The starting design is a 63-residue minibinder against the chemotaxis protein CheB from Polynucleobacter sphagniphilus.

Target: MPLLVGLKLWRHYFLNLNADFSIPIICVQHISNGFLVRMLDWLQSMTNLKVEIAQEKGVPMAGHLYFPPEGKHLEIGVDGGFRISSPSPGEIYCPNIDKLFASVAESCPSSSVGVILSGMGRDGAIGLKKIFDSGGDTIAQDETSSIIFGMPAAAIELGGVCHVMSVVQIADYLNGLQPYSRAKYNTNSLQPY

Starting design: MDDAELLRLLKRYVRRAAERGVQVLDVLFVGPDRFFIIYRRAGEVRVAEFTPESFEAAVRRLQ

Predicted starting complex, target first:
Amino acid sequence: MPLLVGLKLWRHYFLNLNADFSIPIICVQHISNGFLVRMLDWLQSMTNLKVEIAQEKGVPMAGHLYFPPEGKHLEIGVDGGFRISSPSPGEIYCPNIDKLFASVAESCPSSSVGVILSGMGRDGAIGLKKIFDSGGDTIAQDETSSIIFGMPAAAIELGGVCHVMSVVQIADYLNGLQPYSRAKYNTNSLQPY
Amino acid sequence: MDDAELLRLLKRYVRRAAERGVQVLDVLFVGPDRFFIIYRRAGEVRVAEFTPESFEAAVRRLQ
Repeated sequence: MPLLVGLKLWRHYFLNLNADFSIPIICVQHISNGFLVRMLDWLQSMTNLKVEIAQEKGVPMAGHLYFPPEGKHLEIGVDGGFRISSPSPGEIYCPNIDKLFASVAESCPSSSVGVILSGMGRDGAIGLKKIFDSGGDTIAQDETSSIIFGMPAAAIELGGVCHVMSVVQIADYLNGLQPYSRAKYNTNSLQPY
Repeated sequence: MDDAELLRLLKRYVRRAAERGVQVLDVLFVGPDRFFIIYRRAGEVRVAEFTPESFEAAVRRLQ
């Protein structure tokens, strides 16, 4: 399951990933214009992943963390490459999480893990269910660890969630998916320290 | 202030803000001592920047 698709960055999430974590991550965050670069600069200080803005025709690479360009949608095409598009008139959310998740469900559901985290609204819930219905793995943040139990609650309500976990448990789960860790698999996957 | 205390305070703020017509949309951390709260009031989306210290003071004013 080499591709992670997520909604929001909680600092415990990245603080608990292994130092050698390399599974490519695609992240969509609803954010006001002008704040993306500031958030990415801080995030880069918190992770060994290379934090970058996805480019048209690029592909997700191990050791990278990708965000859509400000004011654009990000999707994964059937060839596994990034698709970047402008919003249509009348769209409520851009970047839109449902679009990303739906594209993953069509292109690479069984090799992907969809993760929906704390935030207001319902964007992402329908798309996550499409990943679930296509045989993909799906995670929603639990209420206890959520500052705003909106989008995770909507996803759980729709029935498209394999696992409901705290933010710390999500990090532990993702750490257990790594195929090329330098740490011993038995130690990494079985014994939290 | 540790992360568990900050989480508890943030959840309380979200609930109390809603009682006053302020819908918190998200919380974004941009450093160990700095975060933004993105919120809607009277249909308008706004952003407020906090340290844990200034946030604690803001939460007190809601009481």

The binder's first helix lies against target Ile147 and Ile148, with its Asp3 forming a salt bridge to target Arg11. Its first strand makes a backbone hydrogen bond with target Met120 and runs past target Lys8 and Gln29. Its other two strands face the target helix bearing Phe35 and Arg38. All structures and binding effects here are computed predictions, and none is an experimental result.

The first design, Val30Phe + Val47Phe, leaves predicted affinity about the same. Binder Val30 only grazes the target, whereas Phe30 rests on target Arg38 and Met39, and binder Phe47 adds target Ser32 to its Phe35 contact. The extra contact brings no evident gain, so the start remains the working design.

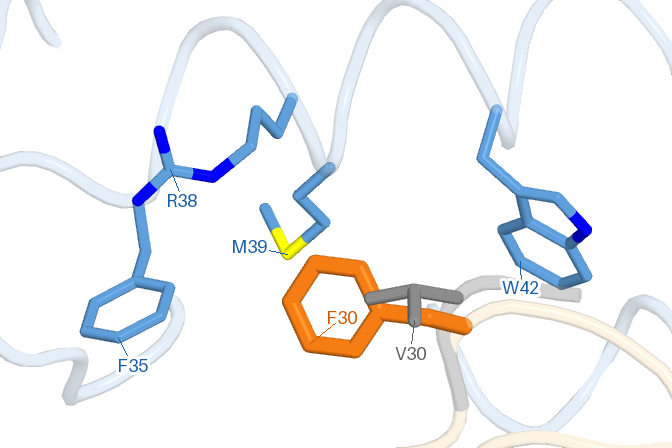
Val30Phe with target Phe35, Arg38, Met39 and Trp42; close-ups show the old side chain in gray, the new in orange and target residues in blue. Here and below, any dashes link polar atoms that lie close in one sampled model; a bond that most other predictions lack is treated as absent in the text.

Asp26Ala + Gly31Asp is expected to hurt badly. The model no longer places the binder with confidence. Alanine cannot keep Asp26's salt bridge to target Lys8 or its hydrogen bond to target Gln29, and aspartate may fit poorly where glycine sat near target Trp42. Either could be responsible.

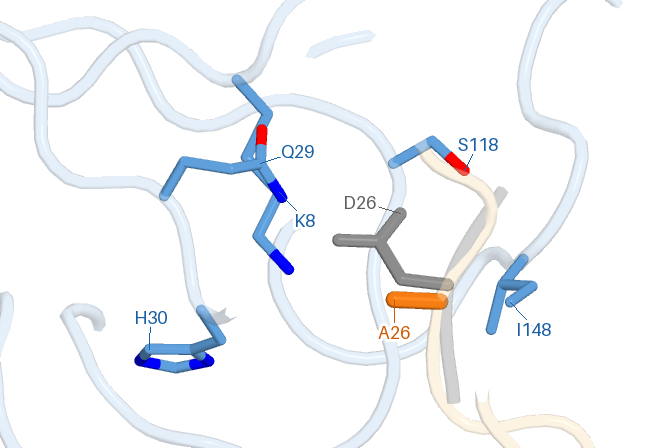
Asp26Ala with target Lys8, Gln29, His30, Ser118 and Ile148.

With Tyr13Phe + Ile38Gln, predicted affinity increases, and this becomes the working design. Binder Ile38 hardly reaches target His30, but glutamine's amide hydrogen-bonds to the backbone of target His30 and Ser32 while its side chain packs against target Ile31. That is the likelier source of the gain, since binder position 13 has no steady contact either way, but the edits are not tested apart.

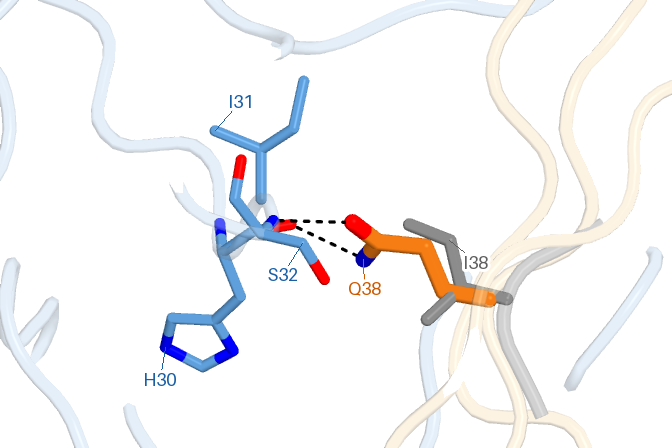
Ile38Gln with target His30, Ile31 and Ser32.

Phe36Leu is expected to help and is carried forward. The phenylalanine touches target Phe35 and Arg38, while leucine keeps only Phe35. A smaller hydrophobic side chain may simply sit more comfortably against this helix.

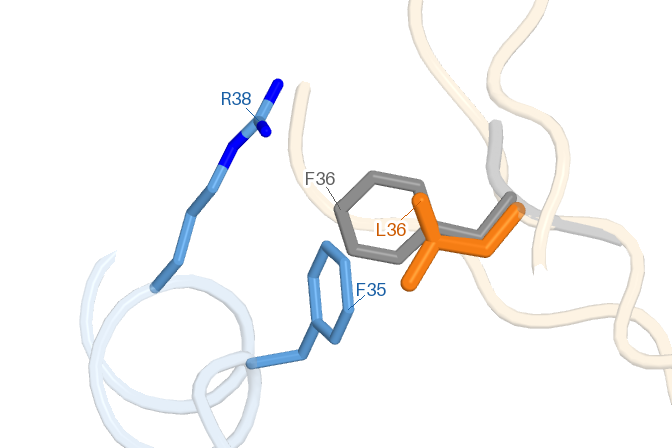
Phe36Leu with target Phe35 and Arg38.

Predicted affinity decreases sharply with Leu25Trp + Val30Trp. Binder position 25 keeps its backbone bond and packing with target Met120. Binder Val30, which in the working design rests on target Arg38 and Met39, gives way to a ring that leaves Met39 and reaches target Phe35 and Trp42. The contacts do not explain so large a loss, though two tryptophans may crowd the strand.

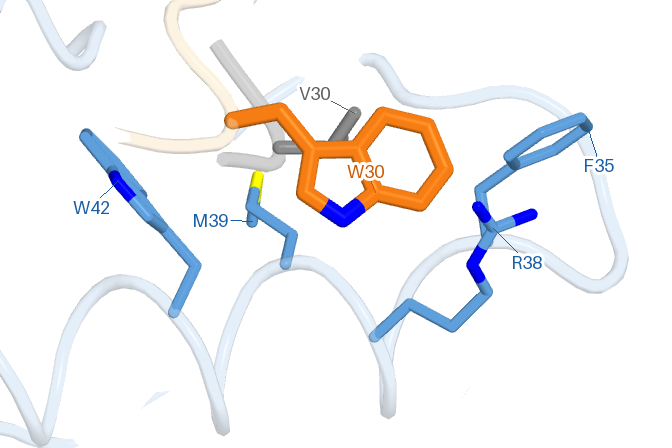
Val30Trp with target Phe35, Arg38, Met39 and Trp42.

Val30Gln + Val47Ile is expected to hurt. Both positions keep their partners, but binder Gln38 loses its packing on target Ile31. That shift, or an amide left against target Met39 without a hydrogen bond, could account for the decline.

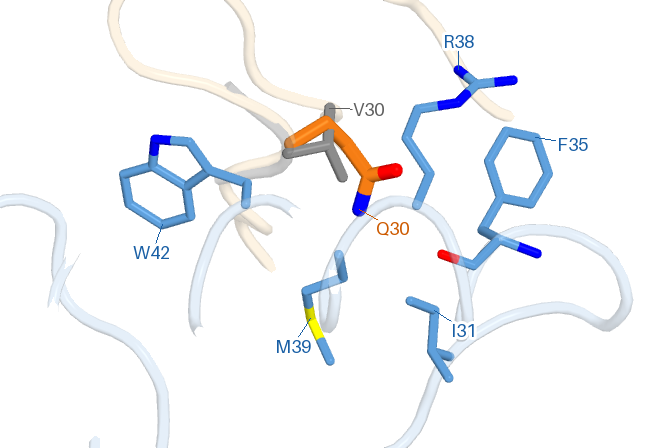
Val30Gln with target Ile31, Phe35, Arg38, Met39 and Trp42.

Gln23Glu + Phe29Tyr makes little difference to predicted affinity and is not kept. Glutamate lies against target Met120 as glutamine does, and tyrosine retains target Trp10 and Arg11 while adding Trp42. Both preserve the original shape fairly closely.

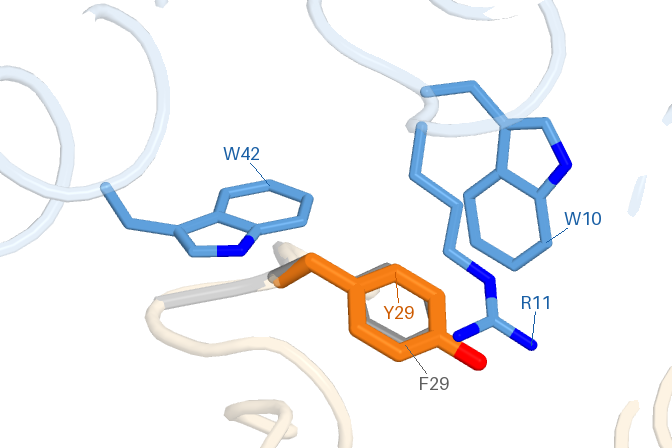
Phe29Tyr with target Trp10, Arg11 and Trp42.

For Gly31Trp + Val45Ala, predicted affinity decreases. The tryptophan meets target Arg38 where glycine only brushed target Trp42, and the alanine loses a faint contact with target Ser32. The strand may need glycine's flexibility just before its loop, although valine's removal could also matter.

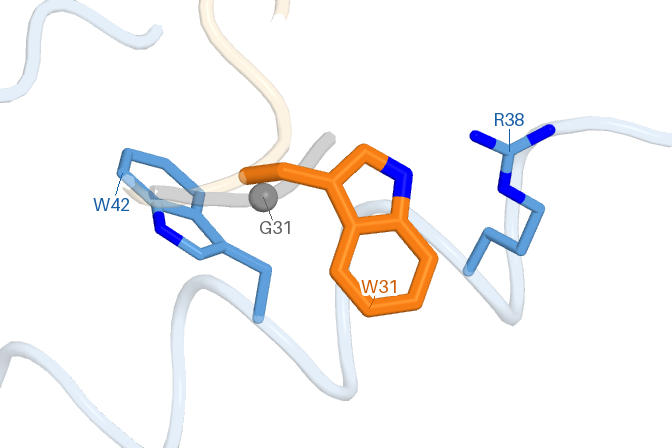
Gly31Trp with target Arg38 and Trp42.

Asp3Tyr + Val30Tyr is expected to hurt. Binder Tyr3 still touches target His12 but gives up the hydrogen bond to it and the salt bridge to target Arg11. Binder Tyr30 keeps target Met39 and loses Arg38. The missing polar bonds are a plausible cause.

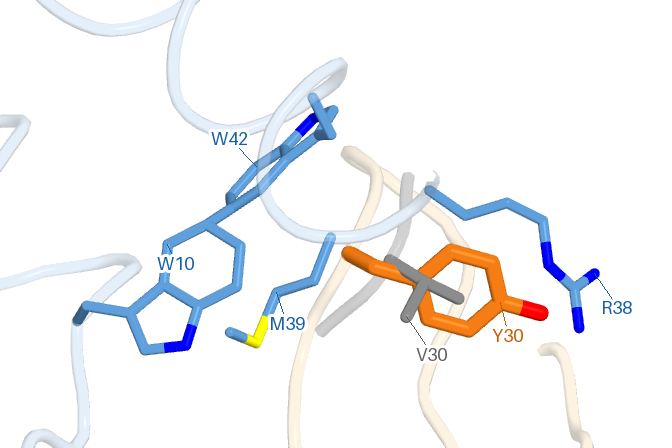
Val30Tyr with target Trp10, Arg38, Met39 and Trp42.

Lys11Ser + Val30Glu brings a large decrease in predicted affinity. Binder Lys11 hydrogen-bonds to the backbone of target Glu143 and Thr144 and packs against target Ile147; the short serine loses those bonds and most of the packing. Binder Val14 also leaves target Ile148. Binder Glu30 trades packing for a salt bridge with target Arg38, which evidently does not rescue the pair.

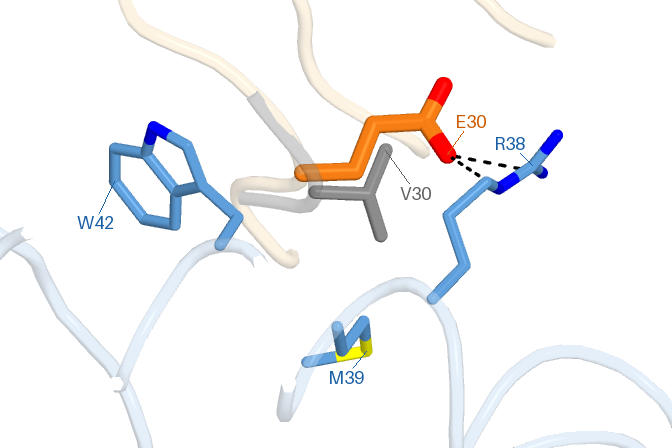
Val30Glu with target Arg38, Met39 and Trp42.

Leu36Asp is expected to hurt severely. Aspartate scarcely touches target Phe35, which leucine covers, and binder Gln38 loses its hold on target His30, Ile31 and Ser32. A charge appears both to suit this aromatic patch poorly and to unsettle its neighbor.

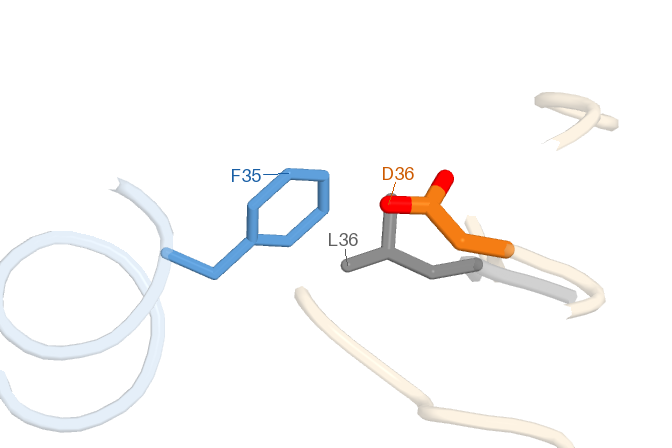
Leu36Asp with target Phe35.

Predicted affinity is essentially unchanged by Asp2Ser + Ala58Glu. Neither position holds a steady target contact before or after, and the working design stands.

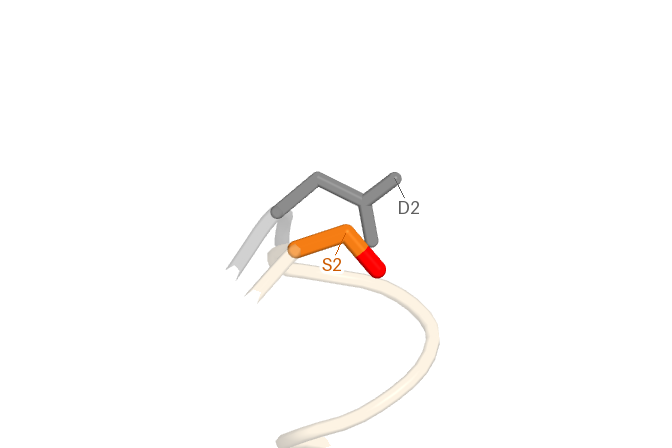
Asp2Ser, with no target residue near enough to draw.

With Asp3Ser + Glu49Ala, predicted affinity decreases. Binder Asp3 loses its salt bridge to target Arg11 and its contact with target His12, and binder Glu49 loses its salt bridge to target Arg38. Pairing with these arginines probably matters, though their shares cannot be separated.

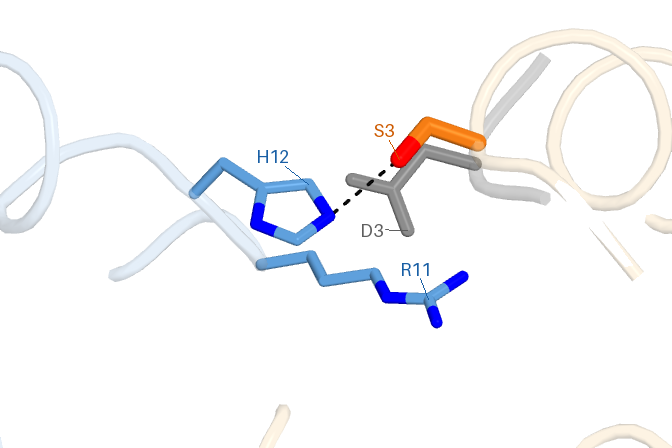
Asp3Ser with target Arg11 and His12.

Lys11Gln + Arg34Gly is expected neither to help nor to hurt, and is set aside. Glutamine still bonds to the target backbone, at Thr144 and Ser146, suggesting that reach and hydrogen bonding count more than charge here. Glycine removes a positive charge near target Arg38, with no net benefit for the pair.

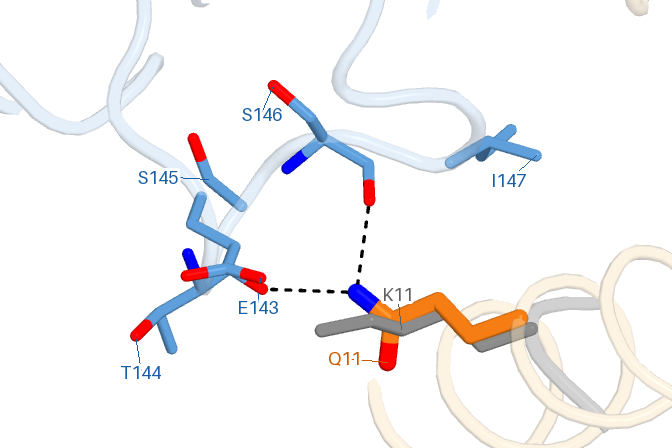
Lys11Gln with target Glu143, Thr144, Ser145, Ser146 and Ile147.

Leu28Val + Pro52Ile is expected to help and becomes the working design. Valine keeps leucine's contact with target Gln29 but exchanges target Ile31 for Met39, and binder Leu36 now reaches Ile31. Binder Ile52 grazes target Arg11, where proline had no steady contact. Better shared packing may explain the gain, as might replacing a proline in the second helix.

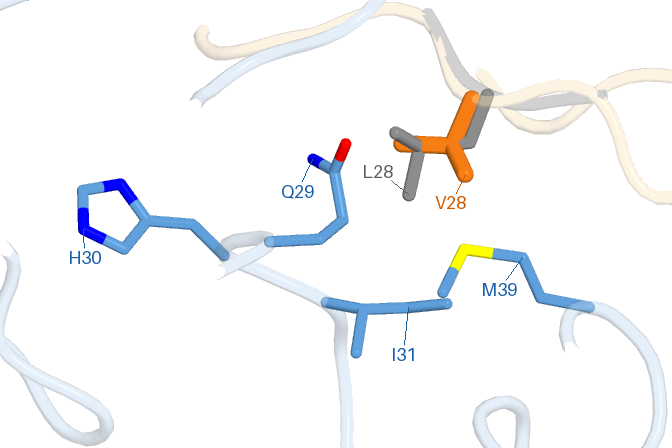
Leu28Val with target Gln29, His30, Ile31 and Met39.

Predicted affinity decreases steeply with Val14Ile + Gln38Trp. Tryptophan lies against target Ile31, Ser32 and Phe35 but loses glutamine's hydrogen bonds to target His30 and Ser32, and binder Leu36 slips off Ile31. Binder Ile14 adds target Ile147 to its Ile148 contact, while binder Lys11 loses Ile147. The lost hydrogen bonds seem the likeliest cause.

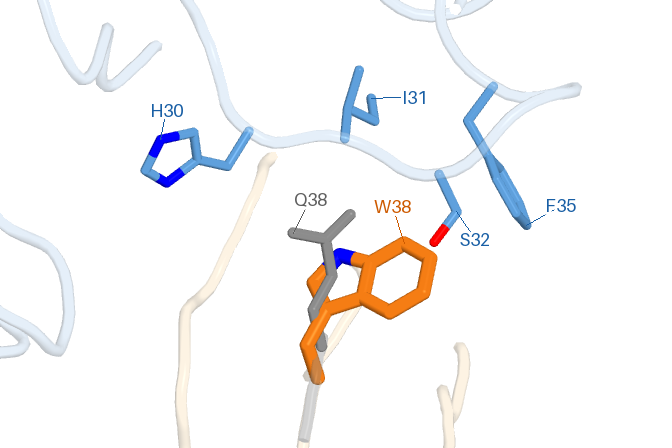
Gln38Trp with target His30, Ile31, Ser32 and Phe35.

The best design overall carries Tyr13Phe + Leu28Val + Phe36Leu + Ile38Gln + Pro52Ile. Its predicted affinity is far above the start's, and its interface is modelled with confidence.

Final design: MDDAELLRLLKRFVRRAAERGVQVLDVVFVGPDRFLIQYRRAGEVRVAEFTIESFEAAVRRLQ

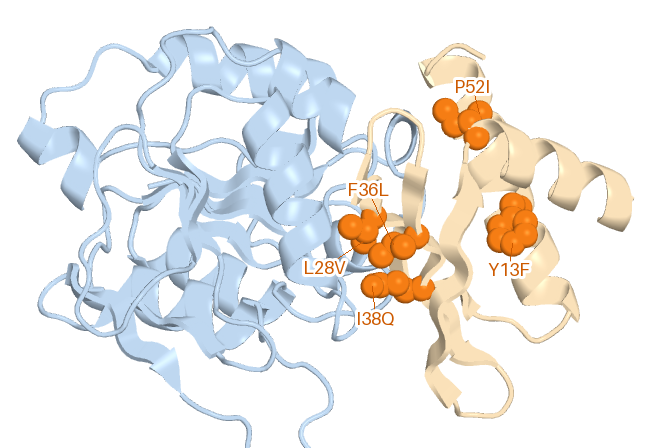
The final complex, with the target in pale blue, the binder in pale orange and side chains that differ from the start as orange spheres.

Against this target, the predictions favor moderate hydrophobic side chains interspersed with well-placed polar ones. The firmest evidence is at binder position 36, where leucine against target Phe35 beats phenylalanine and far outperforms aspartate. Other preferences are inferred from paired edits or persistent contacts. They favor glutamine at binder 38 for the backbone of target His30 and Ser32, valines at binder 28 and 30 beside target Met39, and a long hydrogen-bond donor at binder 11 near target Thr144. Acids at binder 3, 26 and 49 pair with target Arg11, Lys8 and Arg38, respectively. Binder Leu7, Leu10, Val14, Val24 and Val27 cover target Ile147 and Ile148, while binder Leu25 bonds to the backbone of target Met120.

The predictions argue against putting an acid at binder 36, removing those salt bridges, replacing binder Gly31, or adding bulk merely to touch more of the target. No design that replaces binder Val30 improves predicted affinity, and every design that introduces tryptophan lowers it.